# Designing a minibinder for ribosomal protein bL28

The target is the large ribosomal subunit protein bL28 from Pseudomonadota.

Target sequence: MSRACELTGKTVQYGNNVSHANNKTRRRFLPNLCNVTLISEVMQQSYRLRISANAVRSVEHRGGLDNFLTKADDKELSQRARLLKRQIVKKKAEQAAA

Starting binder sequence: SDEDELEIRDIIRLMRMFREAAEEDGDEDAKEALRLLQRIQYDHAHSRKFRRLLRSLMRMVKESGGKLSKDAIRAFKRKLRVAKRELEKEQ

Every structure here is computed, as is every verdict on whether a mutation strengthens, weakens or preserves binding; nothing was measured.

## Where helix 2 meets the target's strand

The starting design is our first template, the design each variant is built on and compared with. Its Gln41, in helix 2, rests against Ile39 on a strand of the target. Is predicted binding enhanced by the Q41E variant?

Result: No, it is diminished. The variant cannot be placed on the target with confidence, so its contacts are unknown. One possible cause is that a negative charge is unwelcome beside the hydrophobic isoleucine.

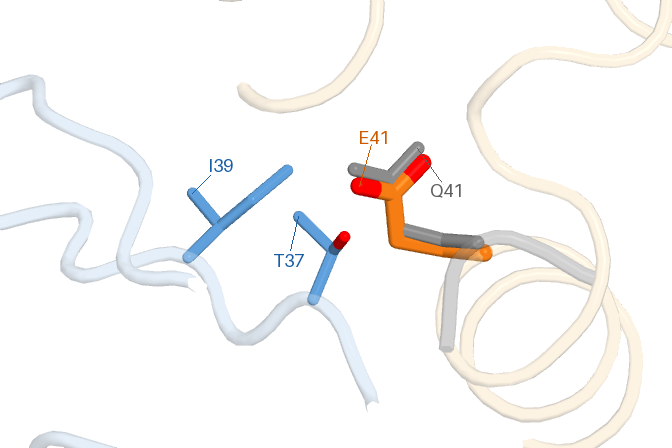
Q41E near the target's Thr37 and Ile39, with the old side chain in gray, the new one in orange and target residues in blue. Dashes in these pictures mark polar contacts in a single prediction; the text counts only contacts that most of the models share.

Q41A shortens the same glutamine beside the target's Ile39 to a methyl group. Is this a neutral change as far as predicted binding goes?

Result: Yes, neutral. Alanine only grazes the target's Thr37 and Ile39, and contacts elsewhere reshuffle, including the loss of a salt bridge from binder Arg16 to target Glu41. Glutamine seems dispensable here, which suggests that glutamate's problem is its charge. The template stays.

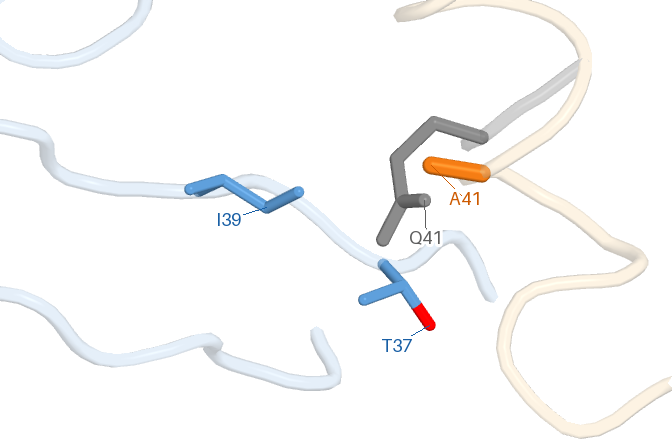
Q41A with the target's Thr37 and Ile39.

Next door, binder Tyr42 lies against the target's Val36, Leu38, Val56 and Glu60, and its backbone hydrogen-bonds to that of Thr37. Does Y42M confer improved recognition of the target?

Result: Yes, predicted recognition improves. Methionine keeps the backbone bond and the packing on Val36, Leu38 and Val56, giving up Glu60. A flexible, nonpolar chain probably fits this hydrophobic patch between strand and helix better than a rigid ring does. Y42M joins the template.

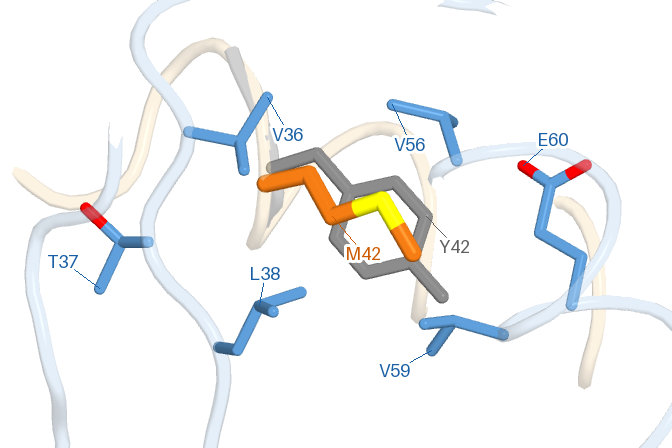
Y42M among the target's Val36, Thr37, Leu38, Val56, Val59 and Glu60.

M42S puts a small polar residue in place of that methionine on the target's Val36, Leu38 and Val56. What's the binding outcome?

Result: A predicted reduction. Serine retains only the backbone bond to the target's Thr37, so the side-chain packing appears to matter in its own right. Met42 stays.

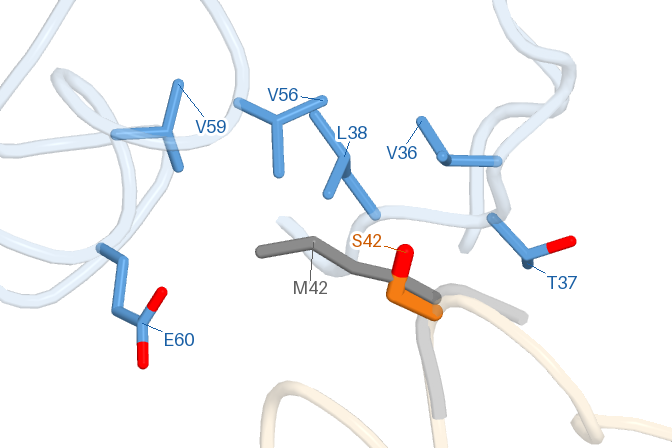
M42S with the target's Val36, Thr37, Leu38, Val56, Val59 and Glu60.

In the loop after helix 2, binder Ala45 touches the target's Thr37. Is the A45T variant an improvement or a regression over the template?

Result: Neither; it is predicted to perform on par. Threonine touches the same residue, and its extra methyl and hydroxyl find no new partner. We keep alanine.

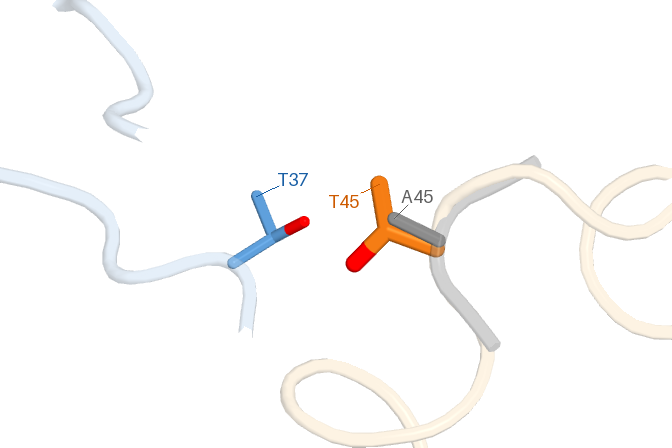
A45T beside the target's Thr37.

## Around the target's Val56 and Glu60

Binder Gln38, in helix 2, only brushes the target's Glu60 and the loop residues Gly63 and Gly64. Is binding enhanced by the Q38N variant?

Result: Yes, the predicted enhancement is large. Asparagine itself merely skims the glycines, and the new contacts come from its neighbors: binder Arg39 now lies against the target's Val56 and Glu60, and Met42 reaches Val59. Binder Ile8 meanwhile leaves the target's Gln45. The shorter side chain may let helix 2 settle more snugly against the target's helix. Q38N is carried forward.

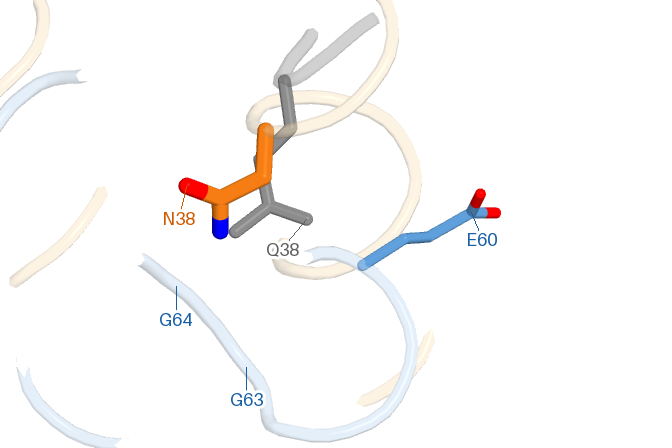
Q38N near the target's Glu60, Gly63 and Gly64.

Binder Asp43, further along helix 2, makes only glancing contact with the target's Val36 and Val56. Is D43Y a neutral change for predicted binding?

Result: Yes, neutral. Tyrosine packs against Val36, and binder Ile8 regains the target's Gln45. However, binder Arg35, Arg39 and Met42 lose their contacts with Glu60, Val56 and Val59, respectively. The gains and losses plausibly cancel, and Asp43 remains.

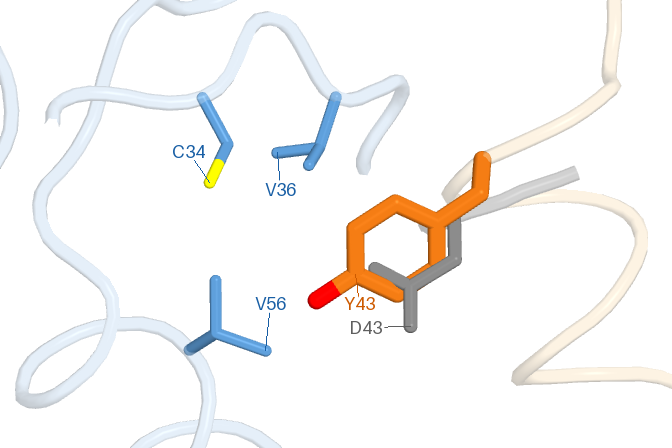
D43Y with the target's Cys34, Val36 and Val56.

Binder Arg39 lies across the target's Val56 and Glu60 and forms a salt bridge with the glutamate. Does R39K, which keeps the positive charge, confer improved recognition?

Result: No, predicted recognition worsens. Lysine finds no stable contact with the target, while binder Arg35 loses its packing on Glu60 and Met42 loses Val59. Charge alone seems insufficient. Arginine's flat guanidinium group can both pack and donate hydrogen bonds in ways that lysine's amine cannot. The template is unchanged.

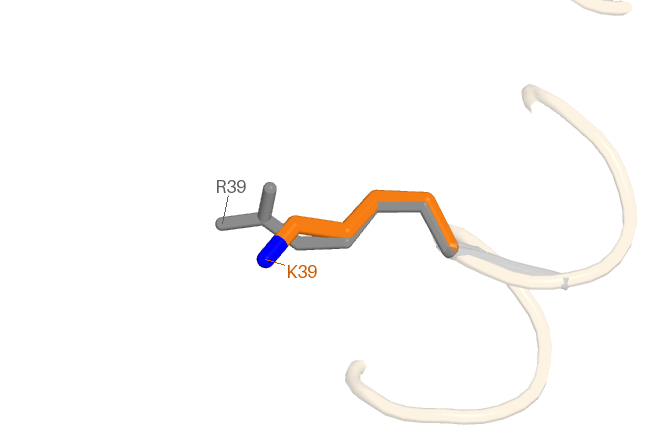
R39K, with the old binder laid onto the new pose and no target residue close enough to be drawn.

R39N replaces the same arginine, on the target's Val56 and Glu60, with a short, uncharged amide. What's the binding outcome?

Result: A large predicted reduction. Asparagine hardly reaches Glu60, and the neighboring Arg35 and Met42 lose the same contacts as with lysine. A new backbone hydrogen bond from binder Met42 to target Arg48 does not make up for this. Losing both reach and charge is the likely cause, and Arg39 stays.

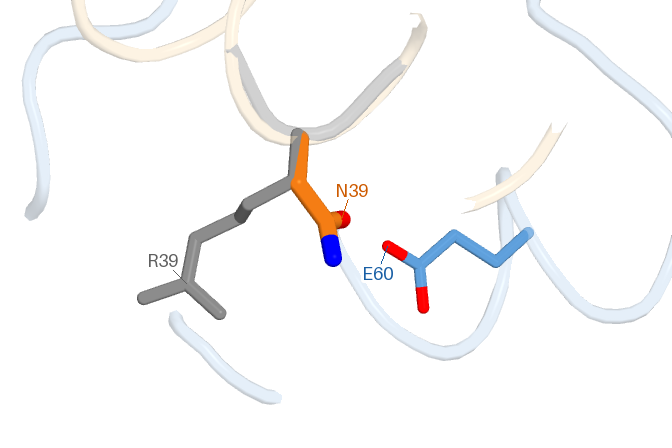
R39N near the target's Glu60, with the old binder laid onto the new pose.

## Helix 1 against the strand

In the current template, Ile8 of binder helix 1 sits against the target's Ser46. Is the I8L variant an improvement or a regression?

Result: A predicted improvement. Leucine packs against the target's Ile39 and Gln45 instead. Branching one carbon further from the backbone may help it reach the hydrophobic Ile39, and leucine also generally suits helices better than isoleucine does. I8L enters the template.

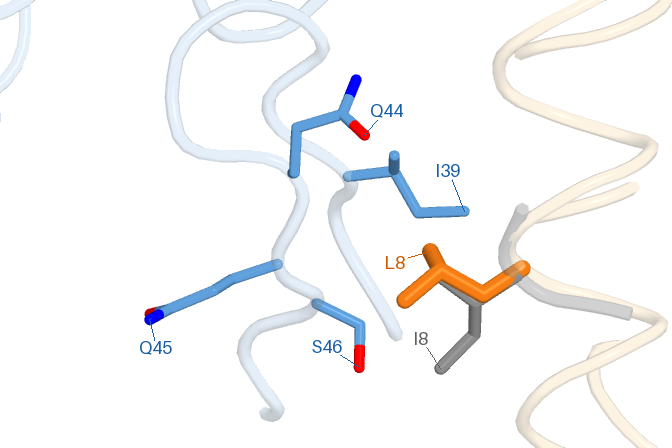
I8L with the target's Ile39, Gln44, Gln45 and Ser46.

## The middle of helix 2

With Leu8 in place, binder Arg39 still packs on the target's Val56 and Glu60 and makes its salt bridge. Is binding enhanced by the aromatic R39Y variant?

Result: No, it is predicted to be greatly diminished. Tyrosine leans on Glu60 but has neither the salt bridge nor the Val56 contact, and binder Ala45 comes away from the target's Thr37. Bulk apparently cannot stand in for arginine, so the template stays.

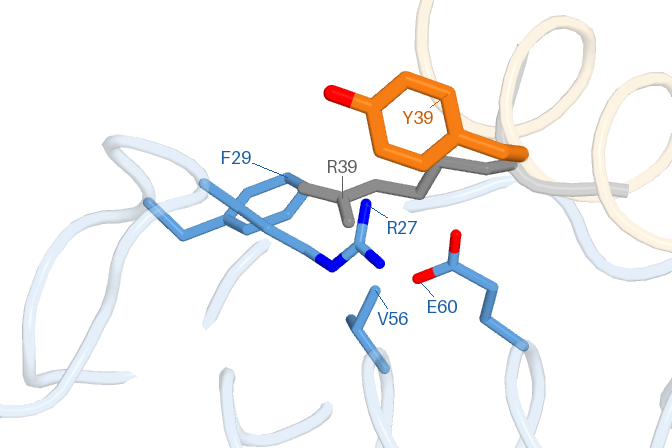
R39Y with the target's Arg27, Phe29, Val56 and Glu60.

R39I offers the arginine's partners, target Val56 and Glu60, a purely hydrophobic side chain. Is that a neutral change?

Result: No, it is predicted to be highly detrimental. Isoleucine touches only Glu60, whose charge it cannot complement. Helix 1 is affected too: binder Arg16 loses its salt bridge to target Glu41, and Met15 shifts from the target's Ile39 to Glu41. Arginine is retained.

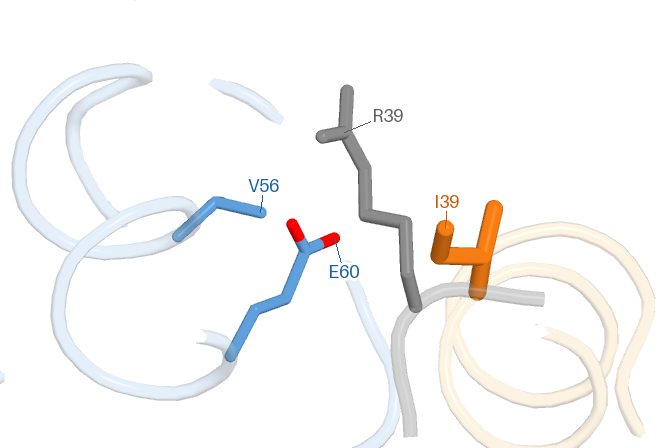
R39I beside the target's Val56 and Glu60.

Binder Met42 now nestles among the target's Val36, Leu38, Val56, Val59 and Glu60. Does M42A confer improved recognition?

Result: No, predicted recognition worsens sharply. Alanine makes a backbone hydrogen bond with the target's Thr37 but packs only on Val36, and binder Arg16 loses its hold on target Glu41. Being nonpolar is probably not enough without the length to cover the patch. Met42 stays.

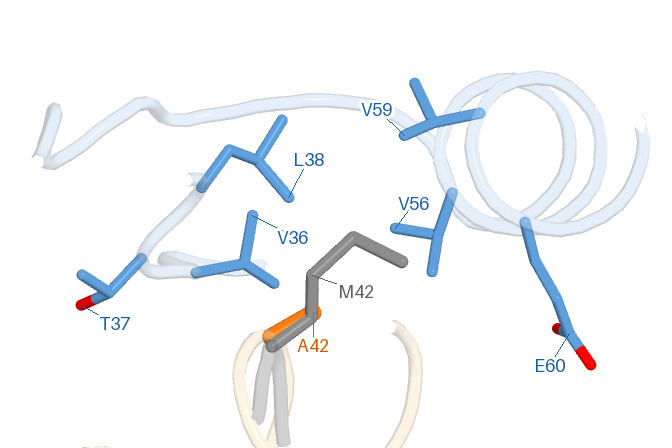
M42A with the target's Val36, Thr37, Leu38, Val56, Val59 and Glu60.

R39P puts proline inside helix 2, where arginine spans the target's Val56 and Glu60. What's the binding outcome?

Result: A large predicted reduction. No reliable bound arrangement emerges, so there are no contacts to inspect. Proline cannot form the salt bridge and lacks the backbone NH that a helix relies on, so it may also distort helix 2. It is not adopted.

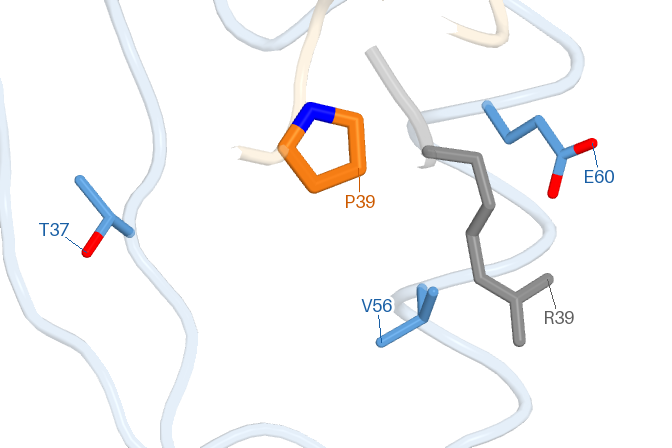
R39P, laid onto the earlier design's pose, with the target's Thr37, Val56 and Glu60.

M42S comes up again, now in a template where methionine reaches the target's Val59 and Glu60 as well as Val36, Leu38 and Val56. Is it an improvement or a regression?

Result: A large predicted regression. Serine again offers only the backbone bond to the target's Thr37. Binder Arg39 slips off Val56, although Arg19 gains a hydrogen bond to the backbone of target Gly63. The drop is steeper than before, perhaps because methionine now has more packing to lose. The template holds.

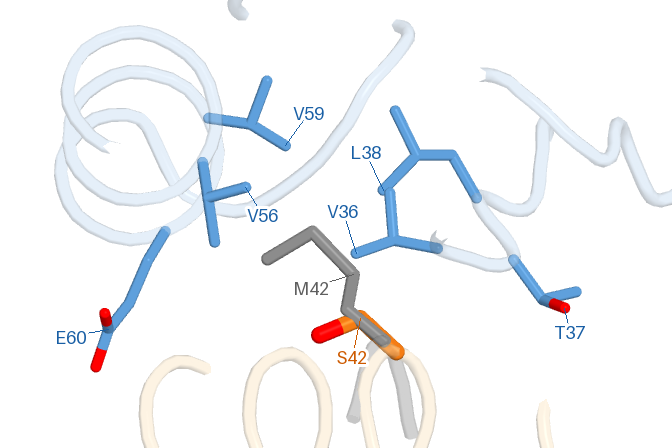
M42S in the later template, with the target's Val36, Thr37, Leu38, Val56, Val59 and Glu60.

## The target's glycine loop and Glu60

Binder Leu34, in helix 2, rests on the target's Gly63. Is binding enhanced by the L34Y variant?

Result: No, the prediction is that it is diminished. Tyrosine still packs on Gly63 and adds hydrogen bonds to that residue's backbone and to target Glu41. But binder Arg16 loses its salt bridge to the same glutamate, and Met42 loses the target's Val56. The new bonds may cost more than they bring, so Leu34 stays.

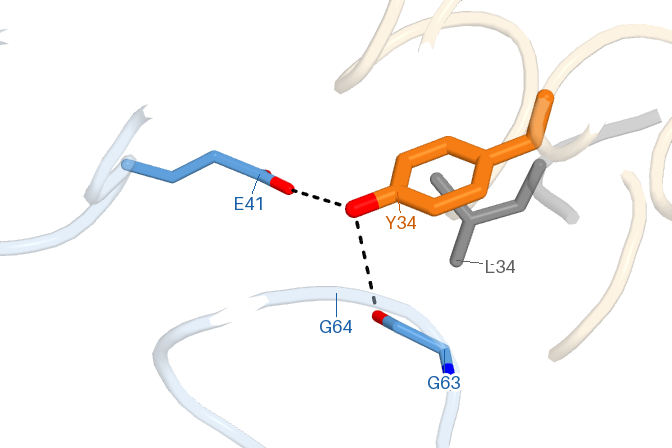
L34Y with the target's Glu41, Gly63 and Gly64.

R39N also returns, this time alongside Leu8, again replacing the arginine that covers the target's Val56 and pairs with Glu60. Is it a neutral change here?

Result: No, it is predicted to be strongly detrimental. Asparagine now packs against Glu60 and hydrogen-bonds to it, yet the Val56 contact and the salt bridge are gone. A neutral hydrogen bond seems a poor substitute, and Arg39 remains.

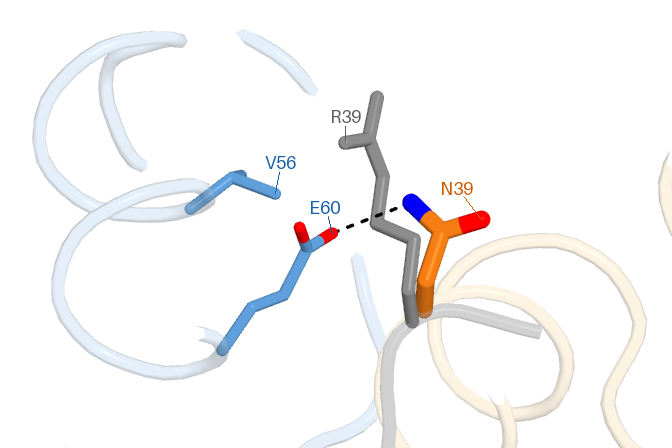
R39N in the later template, with the target's Val56 and Glu60.

## What bL28 wants from a binder

The best design carries Y42M, Q38N and I8L. It is predicted to bind far better than the starting design, and its interface is modelled with confidence.

Final binder sequence: SDEDELELRDIIRLMRMFREAAEEDGDEDAKEALRLLNRIQMDHAHSRKFRRLLRSLMRMVKESGGKLSKDAIRAFKRKLRVAKRELEKEQ

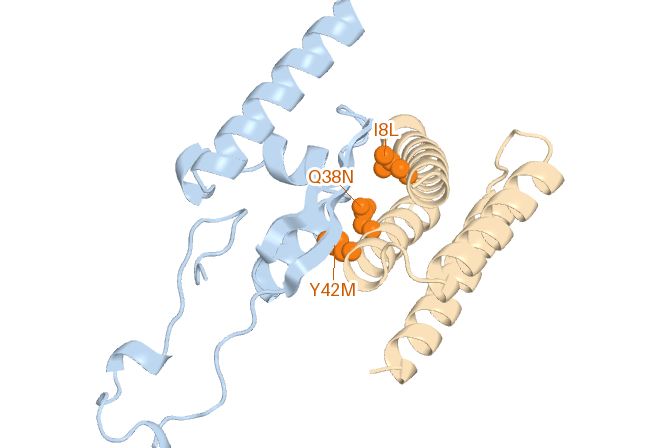
The final complex, with the target in pale blue, the binder in pale orange and the side chains that differ from the start as orange spheres.

The predictions favor a long, flexible, nonpolar side chain at binder position 42, covering the target's Val36, Leu38, Val56 and Val59. Methionine does better than tyrosine, while alanine and serine appear too small. At binder position 39 they favor arginine, which packs on the target's Val56 and pairs with Glu60; every replacement tried does worse, even lysine. Beside it, at position 38, the shorter asparagine is much preferred to glutamine.

On helix 1, the predictions favor leucine at position 8, which joins Ile11, Ile12 and Met15 around the target's Ile39. Binder Arg16 and Arg19 form salt bridges with target Glu41, and Arg35 with Glu60, though these residues were never mutated themselves.

Binder positions 41, 43 and 45 tolerate alanine, tyrosine and threonine, respectively, without predicted gain. The predictions argue against glutamate at binder position 41, proline at 39 and tyrosine at 34, where new hydrogen bonds come at the expense of existing contacts.